# A nanobody interface with thioredoxin

The target is thioredoxin from Gammaproteobacteria.

Target sequence: MHLVCSHCGAINRSPDDKDISAAKCGKCQEPIYSNSPIDLNDNTFYRYIEKNDLPVIVDFWASWCGPCKAMAPTFEKVASESDSILFAKVNTENAPSVSADAVIRSIPTLIFFHKGREIDRISGGLGEMQLKQWIMQSISKLGE

Starting nanobody, numbered sequentially along the chain: EVQLVESGGGLVQAGGSLRLSCVASGITVERAVLAWYRQPPGNERDWVATIHRRWKLYADSVKGRFTVSRDNAKNTLYLQMNSLEPEDTATYYCWDYKNEIWGQGTLVTVSS

Backbone model:
Amino acid sequence: MHLVCSHCGAINRSPDDKDISAAKCGKCQEPIYSNSPIDLNDNTFYRYIEKNDLPVIVDFWASWCGPCKAMAPTFEKVASESDSILFAKVNTENAPSVSADAVIRSIPTLIFFHKGREIDRISGGLGEMQLKQWIMQSISKLGE
Amino acid sequence: EVQLVESGGGLVQAGGSLRLSCVASGITVERAVLAWYRQPPGNERDWVATIHRRWKLYADSVKGRFTVSRDNAKNTLYLQMNSLEPEDTATYYCWDYKNEIWGQGTLVTVSS
């Protein structure tokens, strides 16, 4: 499978049966996979979404958004408990092109991407159980 | 090479129980995102349940009757099916989301 390095953005090939948590980038030698959501912007978003073979969950947020900030610790915790699922966040204040292209009408909005395609989205602040349920529902759509 | 092999299907009367197994090789079920799907005769595959780490999710049609679990030492995924109904008749498949691999399926027939 192909994975985009969370540190430098280089595209790496990983064996399908290998634990990606230990994989290092061939270009920068940093870990490819991050246990924390990574920040994406107008310059990094499309490569990350389109060139990863694993699904990417993106939290669209803004610094003025109370519910966004209330959900952020939950998003971080769920990311740390996951395996083979990529987590990212986009500050809509600093990524106007991405936010417009994704048709972000309210925040927070979570979008589940796979190989450049939007699989599902949900708006509003979520608790930990609701977030896990939405992730698992989105994953189930990949098998349909 | 990743392989998934389902077993435990068969004929059972309504109200009965059955436990399906999915033995995995080439992946570690403890870390995997694994799911059960079913395909009723002449219909498309329907999602049944998904497990990842300690996270479990069920389709509304099976909540409270079916339980997904795994045995990490045997590298095996299970589906415990209780209170079976004729509409549960289907071929049941396990699925590995990361590698997009399906098992060959095991047939469950629930008679009234």

All structures and changes in binding described here are computed predictions, not measurements.

## Contacts from CDR2 and CDR3

The first step changes the binder's threonine 50 to arginine. In the starting design, our initial baseline, this CDR2 threonine rests against the target's helical residue Met136. Predicted affinity decreases sharply. The variant cannot be placed reliably on the target, perhaps because a long, charged side chain fits poorly against a nonpolar methionine. Thr50 stays.

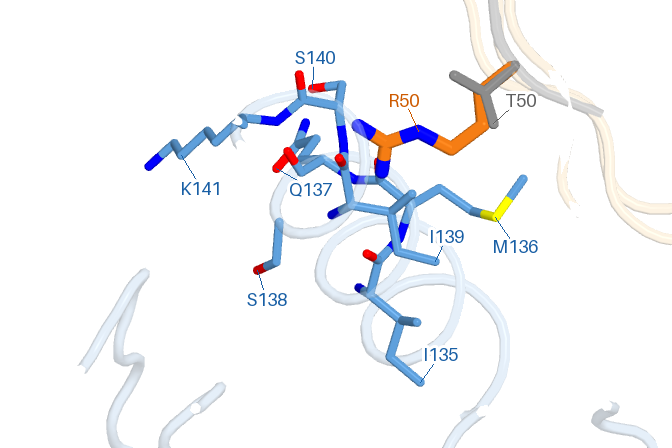
Threonine 50 to arginine, overlaid on the baseline pose near target Met136 and Ser140, with the old side chain gray, the new one orange and target residues blue. Dashes in these pictures mark polar contacts in a single prediction; a bond that most other predictions lack is treated as absent in the text.

Next comes histidine 52 to glutamate, also in CDR2. The histidine touches target Asp83 and Met136 and hydrogen-bonds to the Asp83 backbone. The predicted effect is neutral, so the baseline stands. Glu52 keeps the Met136 contact and hydrogen-bonds to target Ser82 and Ser84, but brings its negative charge near Asp83. Elsewhere, binder Lys98 loses contact with target Met1. These gains and costs may cancel.

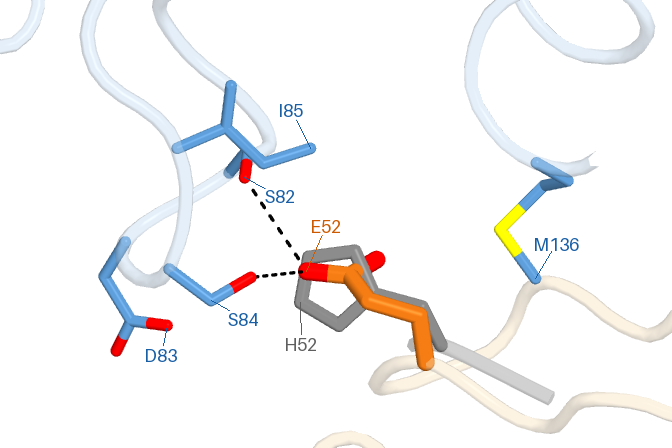
Histidine 52 to glutamate, with target Ser82, Asp83, Ser84 and Met136.

Step 3 returns to the binder residue lying against target Met136, changing threonine 50 to tyrosine. The variant underperforms badly in silico and is dropped. No trustworthy binding arrangement emerges. Since tyrosine is uncharged, bulk is the likeliest problem it shares with arginine.

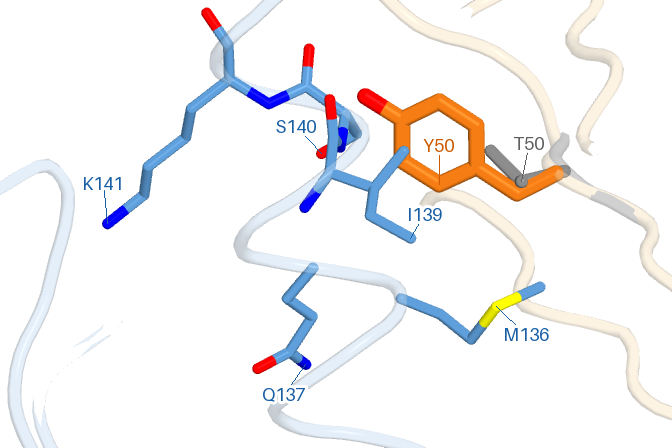
Threonine 50 to tyrosine, overlaid on the baseline pose near target Met136, Ile139 and Ser140.

In CDR3, step 4 changes lysine 98 to leucine. The lysine touches target Met1 and hydrogen-bonds to the backbone of target Lys18. Predicted affinity is essentially unchanged, and Lys98 remains. Leucine contacts target Met1 and Leu54, while binder Arg31 gains a backbone hydrogen bond to target Ser84. The new contacts plausibly offset the lost bond.

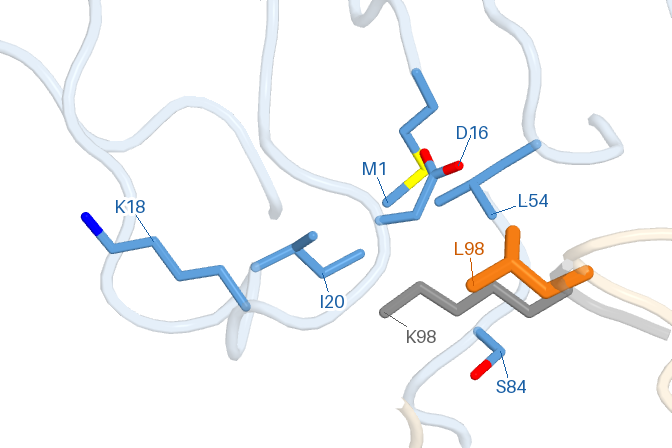
Lysine 98 to leucine, with target Met1, Lys18 and Leu54.

One residue along, step 5 changes asparagine 99 to arginine. The asparagine only grazes target Asp16. In silico the variant is about level with the baseline and is not adopted. The nanobody docks differently, and Arg99 finds no lasting partner, which may be why the added charge brings nothing.

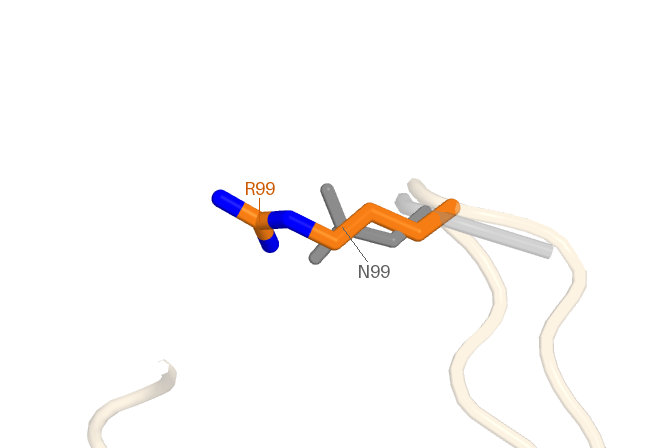
Asparagine 99 to arginine, with the baseline binder overlaid on the variant's pose and no target residue near enough to draw.

## The CDR1 and CDR2 loops

Step 6 changes arginine 53 to lysine in CDR2, where the arginine forms a salt bridge with target Asp83. The predicted effect is negative, and Arg53 stays. The variant's placement is uncertain. Both residues are positive, so arginine's longer reach or its broad hydrogen-bonding group probably matters beyond charge alone.

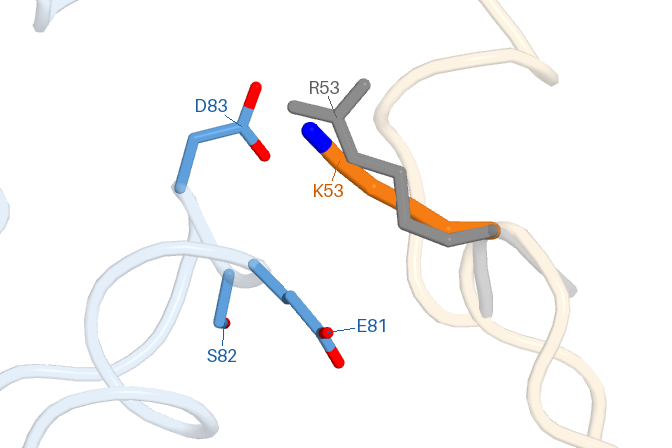
Arginine 53 to lysine, with target Glu81, Ser82 and Asp83.

The next replacement is valine 33 to arginine. This CDR1 valine sits against Ile139 on the target's C-terminal helix. Predicted affinity decreases, so the valine is retained. No dependable model of the complex results, but a large charged group is likely a poor substitute in a compact hydrophobic contact.

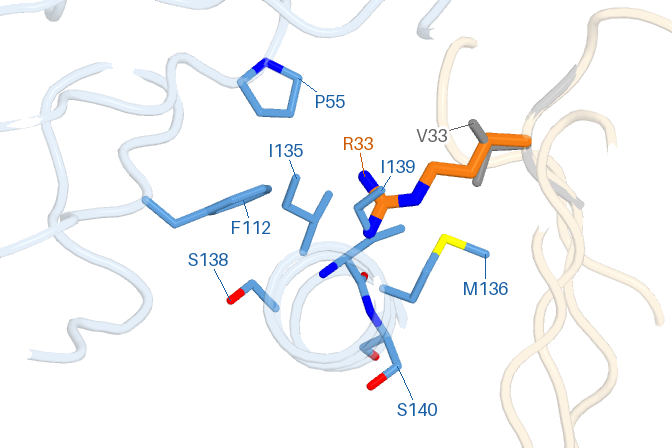
Valine 33 to arginine, overlaid on the baseline pose near target Pro55, Met136 and Ile139.

Step 8 changes lysine 56 to tryptophan, at a CDR2 position with no consistent target contact. The variant outperforms the baseline in silico and takes its place. Trp56 merely brushes target Met136, too little to explain the gain. An effect on the loop's shape, or a benefit from removing the charge, is possible.

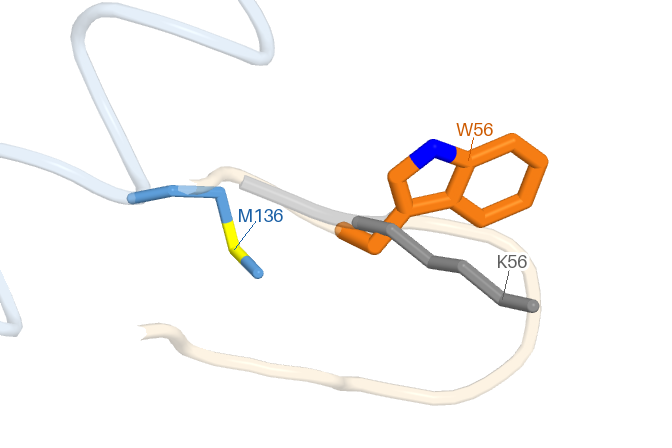
Lysine 56 to tryptophan, with target Met136.

With Trp56 carried forward, step 9 changes valine 29 to proline. This CDR1 valine has no stable partner on the target. The predicted effect is negative, and the replacement is discarded. The binding arrangement becomes uncertain. Proline restricts the backbone and removes an amide hydrogen, so it may distort the loop.

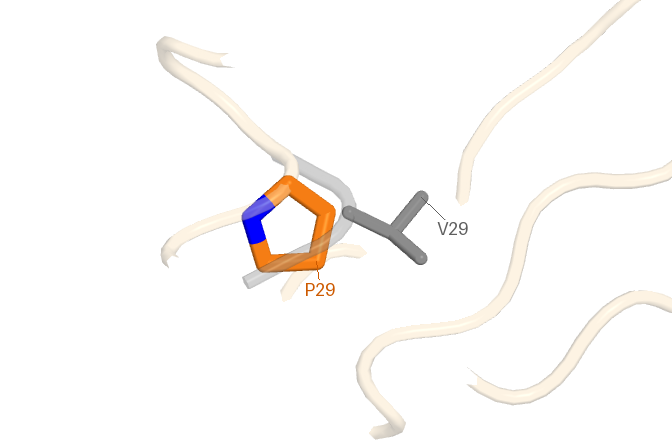
Valine 29 to proline, with no target residue near enough to draw.

## Ring contacts and the CDR1 margin

Step 10 changes tyrosine 97 to histidine in CDR3. The tyrosine lies against target Pro55, Ile139 and Leu142 and hydrogen-bonds to the backbone of target Ser84. This variant underperforms in silico, so Tyr97 stays. His97 preserves the hydrogen bond and the contacts with Pro55 and Ile139, but loses Leu142. The smaller, more polar ring probably covers this hydrophobic patch less well.

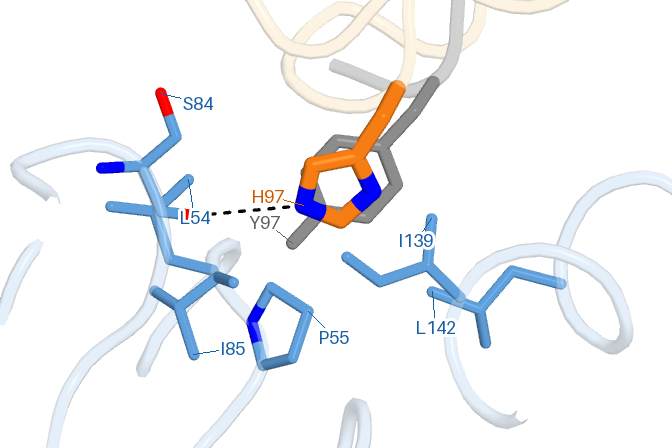
Tyrosine 97 to histidine, with target Pro55, Ser84, Ile139 and Leu142.

Step 11 combines tyrosine 97 to glutamate with lysine 98 to threonine. Tyr97 has the contacts just described, and in this baseline Lys98 touches target Met1 and Leu54. Predicted affinity decreases steeply, and neither replacement is kept. The variant has no reliable docked position. An acid on the hydrophobic patch is a reasonable suspect, but its effect cannot be separated from the threonine's.

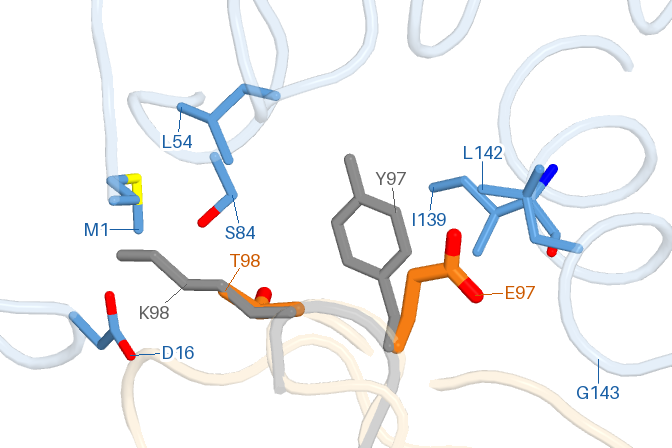
Tyrosine 97 to glutamate and lysine 98 to threonine, overlaid on the baseline pose near target Met1, Leu54, Ile139 and Leu142.

Back in CDR2, step 12 changes histidine 52 to phenylalanine. The histidine now hydrogen-bonds to target Ser82 and touches target Met136. The predicted effect is strongly negative, leaving His52 in place. The complex cannot be modelled with confidence. Histidine and glutamate both hydrogen-bond to this target loop, whereas phenylalanine's side chain cannot, which suggests that the position needs a polar group.

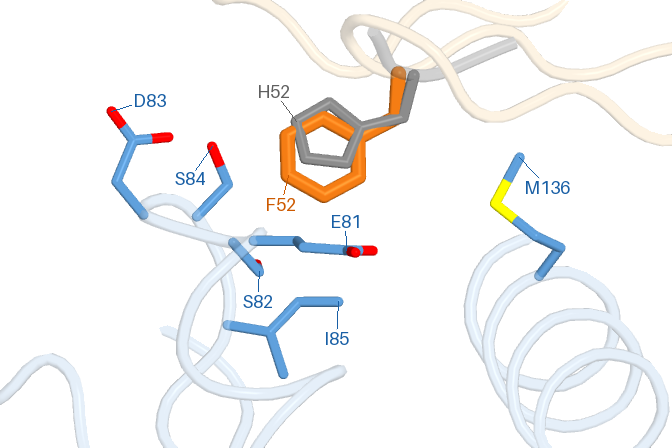
Histidine 52 to phenylalanine, with target Ser82, Asp83 and Met136.

Step 13 changes isoleucine 27 to phenylalanine in CDR1. The isoleucine makes no sustained contact with the target. In silico the variant underperforms by a wide margin and is set aside. It settles into no convincing position, and direct contacts do not explain why. The ring may disturb the loop's own packing.

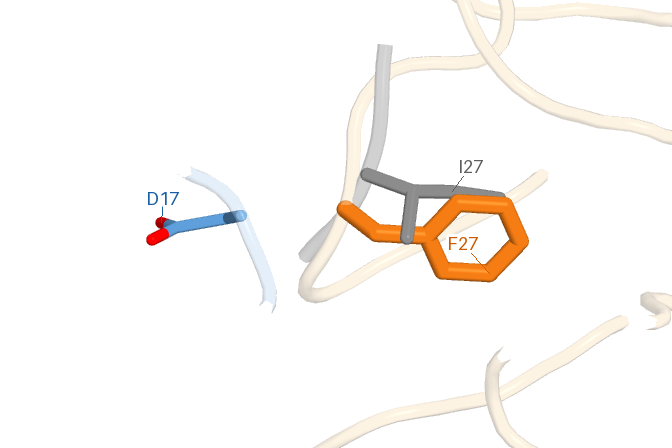
Isoleucine 27 to phenylalanine, with target Asp17.

## The target's C-terminal helix and acidic loops

Step 14 pairs threonine 50 to valine with glutamate 100 to glutamine. Thr50 touches target Met136, while Glu100 in CDR3 forms a salt bridge with target Lys115. Predicted affinity increases, and both replacements enter the baseline. Val50 contacts target Met136 and Ser140. Gln100 gives up the salt bridge and only skims target His114 and Leu142, and binder Asp46 comes near the similarly charged target Glu144. Valine is about the size of threonine but nonpolar, so it may suit a site that seems too tight for arginine or tyrosine. Still, neither replacement is tested alone, so the credit belongs to the pair.

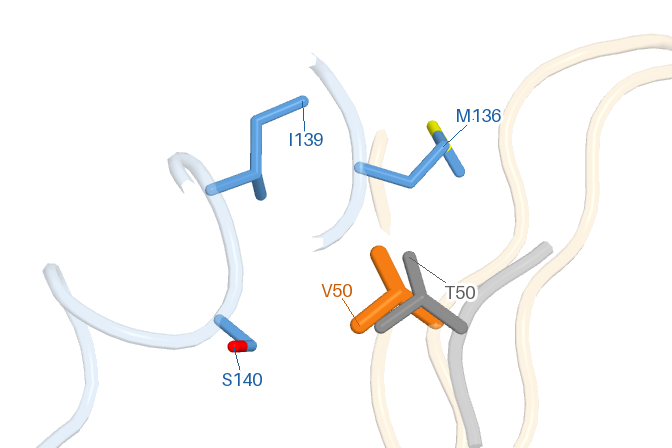
Threonine 50 to valine, with target Met136, Ile139 and Ser140.

Step 15 makes two CDR1 replacements, isoleucine 27 to tyrosine and arginine 31 to histidine. Ile27 has no regular target partner, and Arg31 lightly touches target Asp19 and Ser84. The predicted effect is large and negative, so the baseline holds. Tyr27 also lacks a partner, and His31 just reaches target Asp83. Binder His52 shifts its hydrogen bond from target Ser82 to the Asp83 backbone, and binder Arg53 meets target Glu81. Binder Trp55 loses a hydrogen bond to Glu81, and binder Asn99 leaves target Asp16. A ring at position 27 may again be disruptive, though losing the arginine could also contribute.

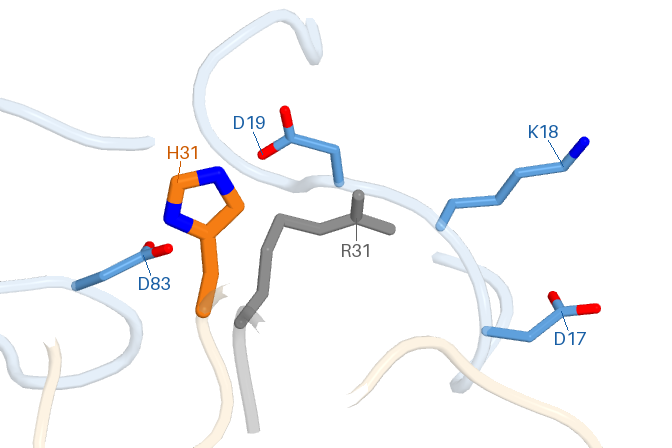
Arginine 31 to histidine, with target Asp17, Lys18, Asp19 and Asp83.

Step 16 changes tryptophan 56 to tyrosine in CDR2, where the tryptophan makes glancing contact with target Met136. The variant outperforms the baseline in silico and is adopted. Tyr56 touches Met136 just as lightly. Elsewhere, binder Arg31 gains a hydrogen bond to target Ser21, and binder Val33 and Tyr97 both reach target Ile85. The local contact does not explain the gain, which may come from a small adjustment in how the nanobody sits.

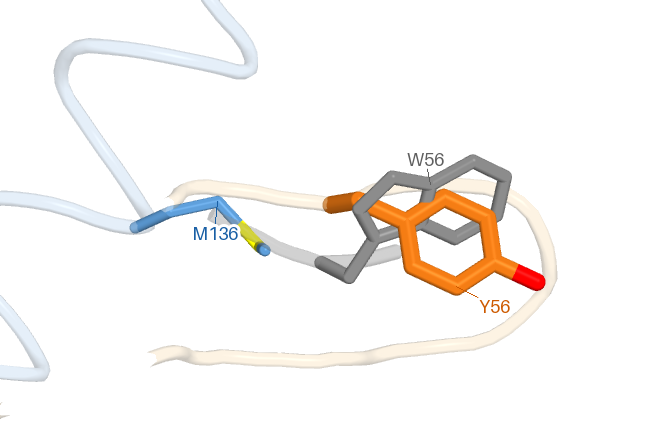
Tryptophan 56 to tyrosine, with target Met136.

## The interface as a whole

The best design carries threonine 50 to valine, lysine 56 to tyrosine and glutamate 100 to glutamine. It far outperforms the starting nanobody in silico, and its interface is predicted with moderate confidence.

Final sequence: EVQLVESGGGLVQAGGSLRLSCVASGITVERAVLAWYRQPPGNERDWVAVIHRRWYLYADSVKGRFTVSRDNAKNTLYLQMNSLEPEDTATYYCWDYKNQIWGQGTLVTVSS

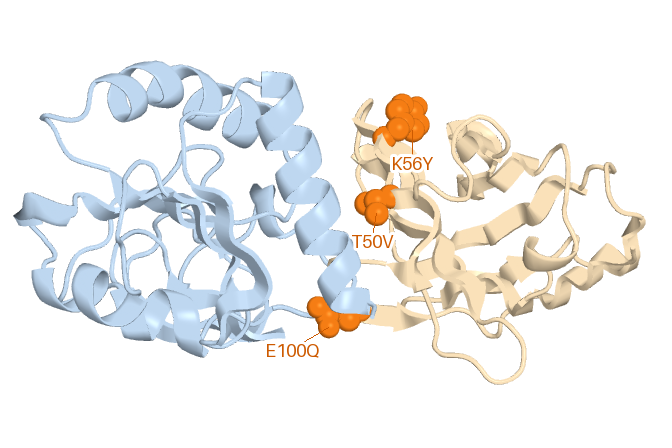
The final complex, with the target pale blue, the binder pale orange and side chains that differ from the start as orange spheres.

The predictions favor a binder that covers the target's C-terminal helix, from Lys132 to Gly143, with nonpolar and aromatic side chains. Binder positions 33 and 50 suit compact residues such as valine, facing target Ile139 and Met136. Position 97 favors tyrosine, which spans target Pro55, Ile85, Ile139 and Leu142. Binder Tyr37, Trp47, Trp55, Leu57, Trp95 and Trp102 also line the helix, although no step tests them.

Near the target's acidic loops, the predictions favor a hydrogen-bonding side chain at binder position 52 and arginine over lysine at 53. Binder Arg31 forms salt bridges with target Asp19 and Asp83 in the final model. At the binder's margins, position 56 favors an aromatic residue, tyrosine most of those tried, position 98 accepts lysine or leucine, and glutamine at 100 does well alongside Val50.

The binder replacements to avoid, by these predictions, are bulky residues at 50, arginine at 33, phenylalanine at 52 and smaller polar residues at 97. Aromatic rings at 27 and proline at 29 are also disfavored, even though neither position holds a steady contact with the target.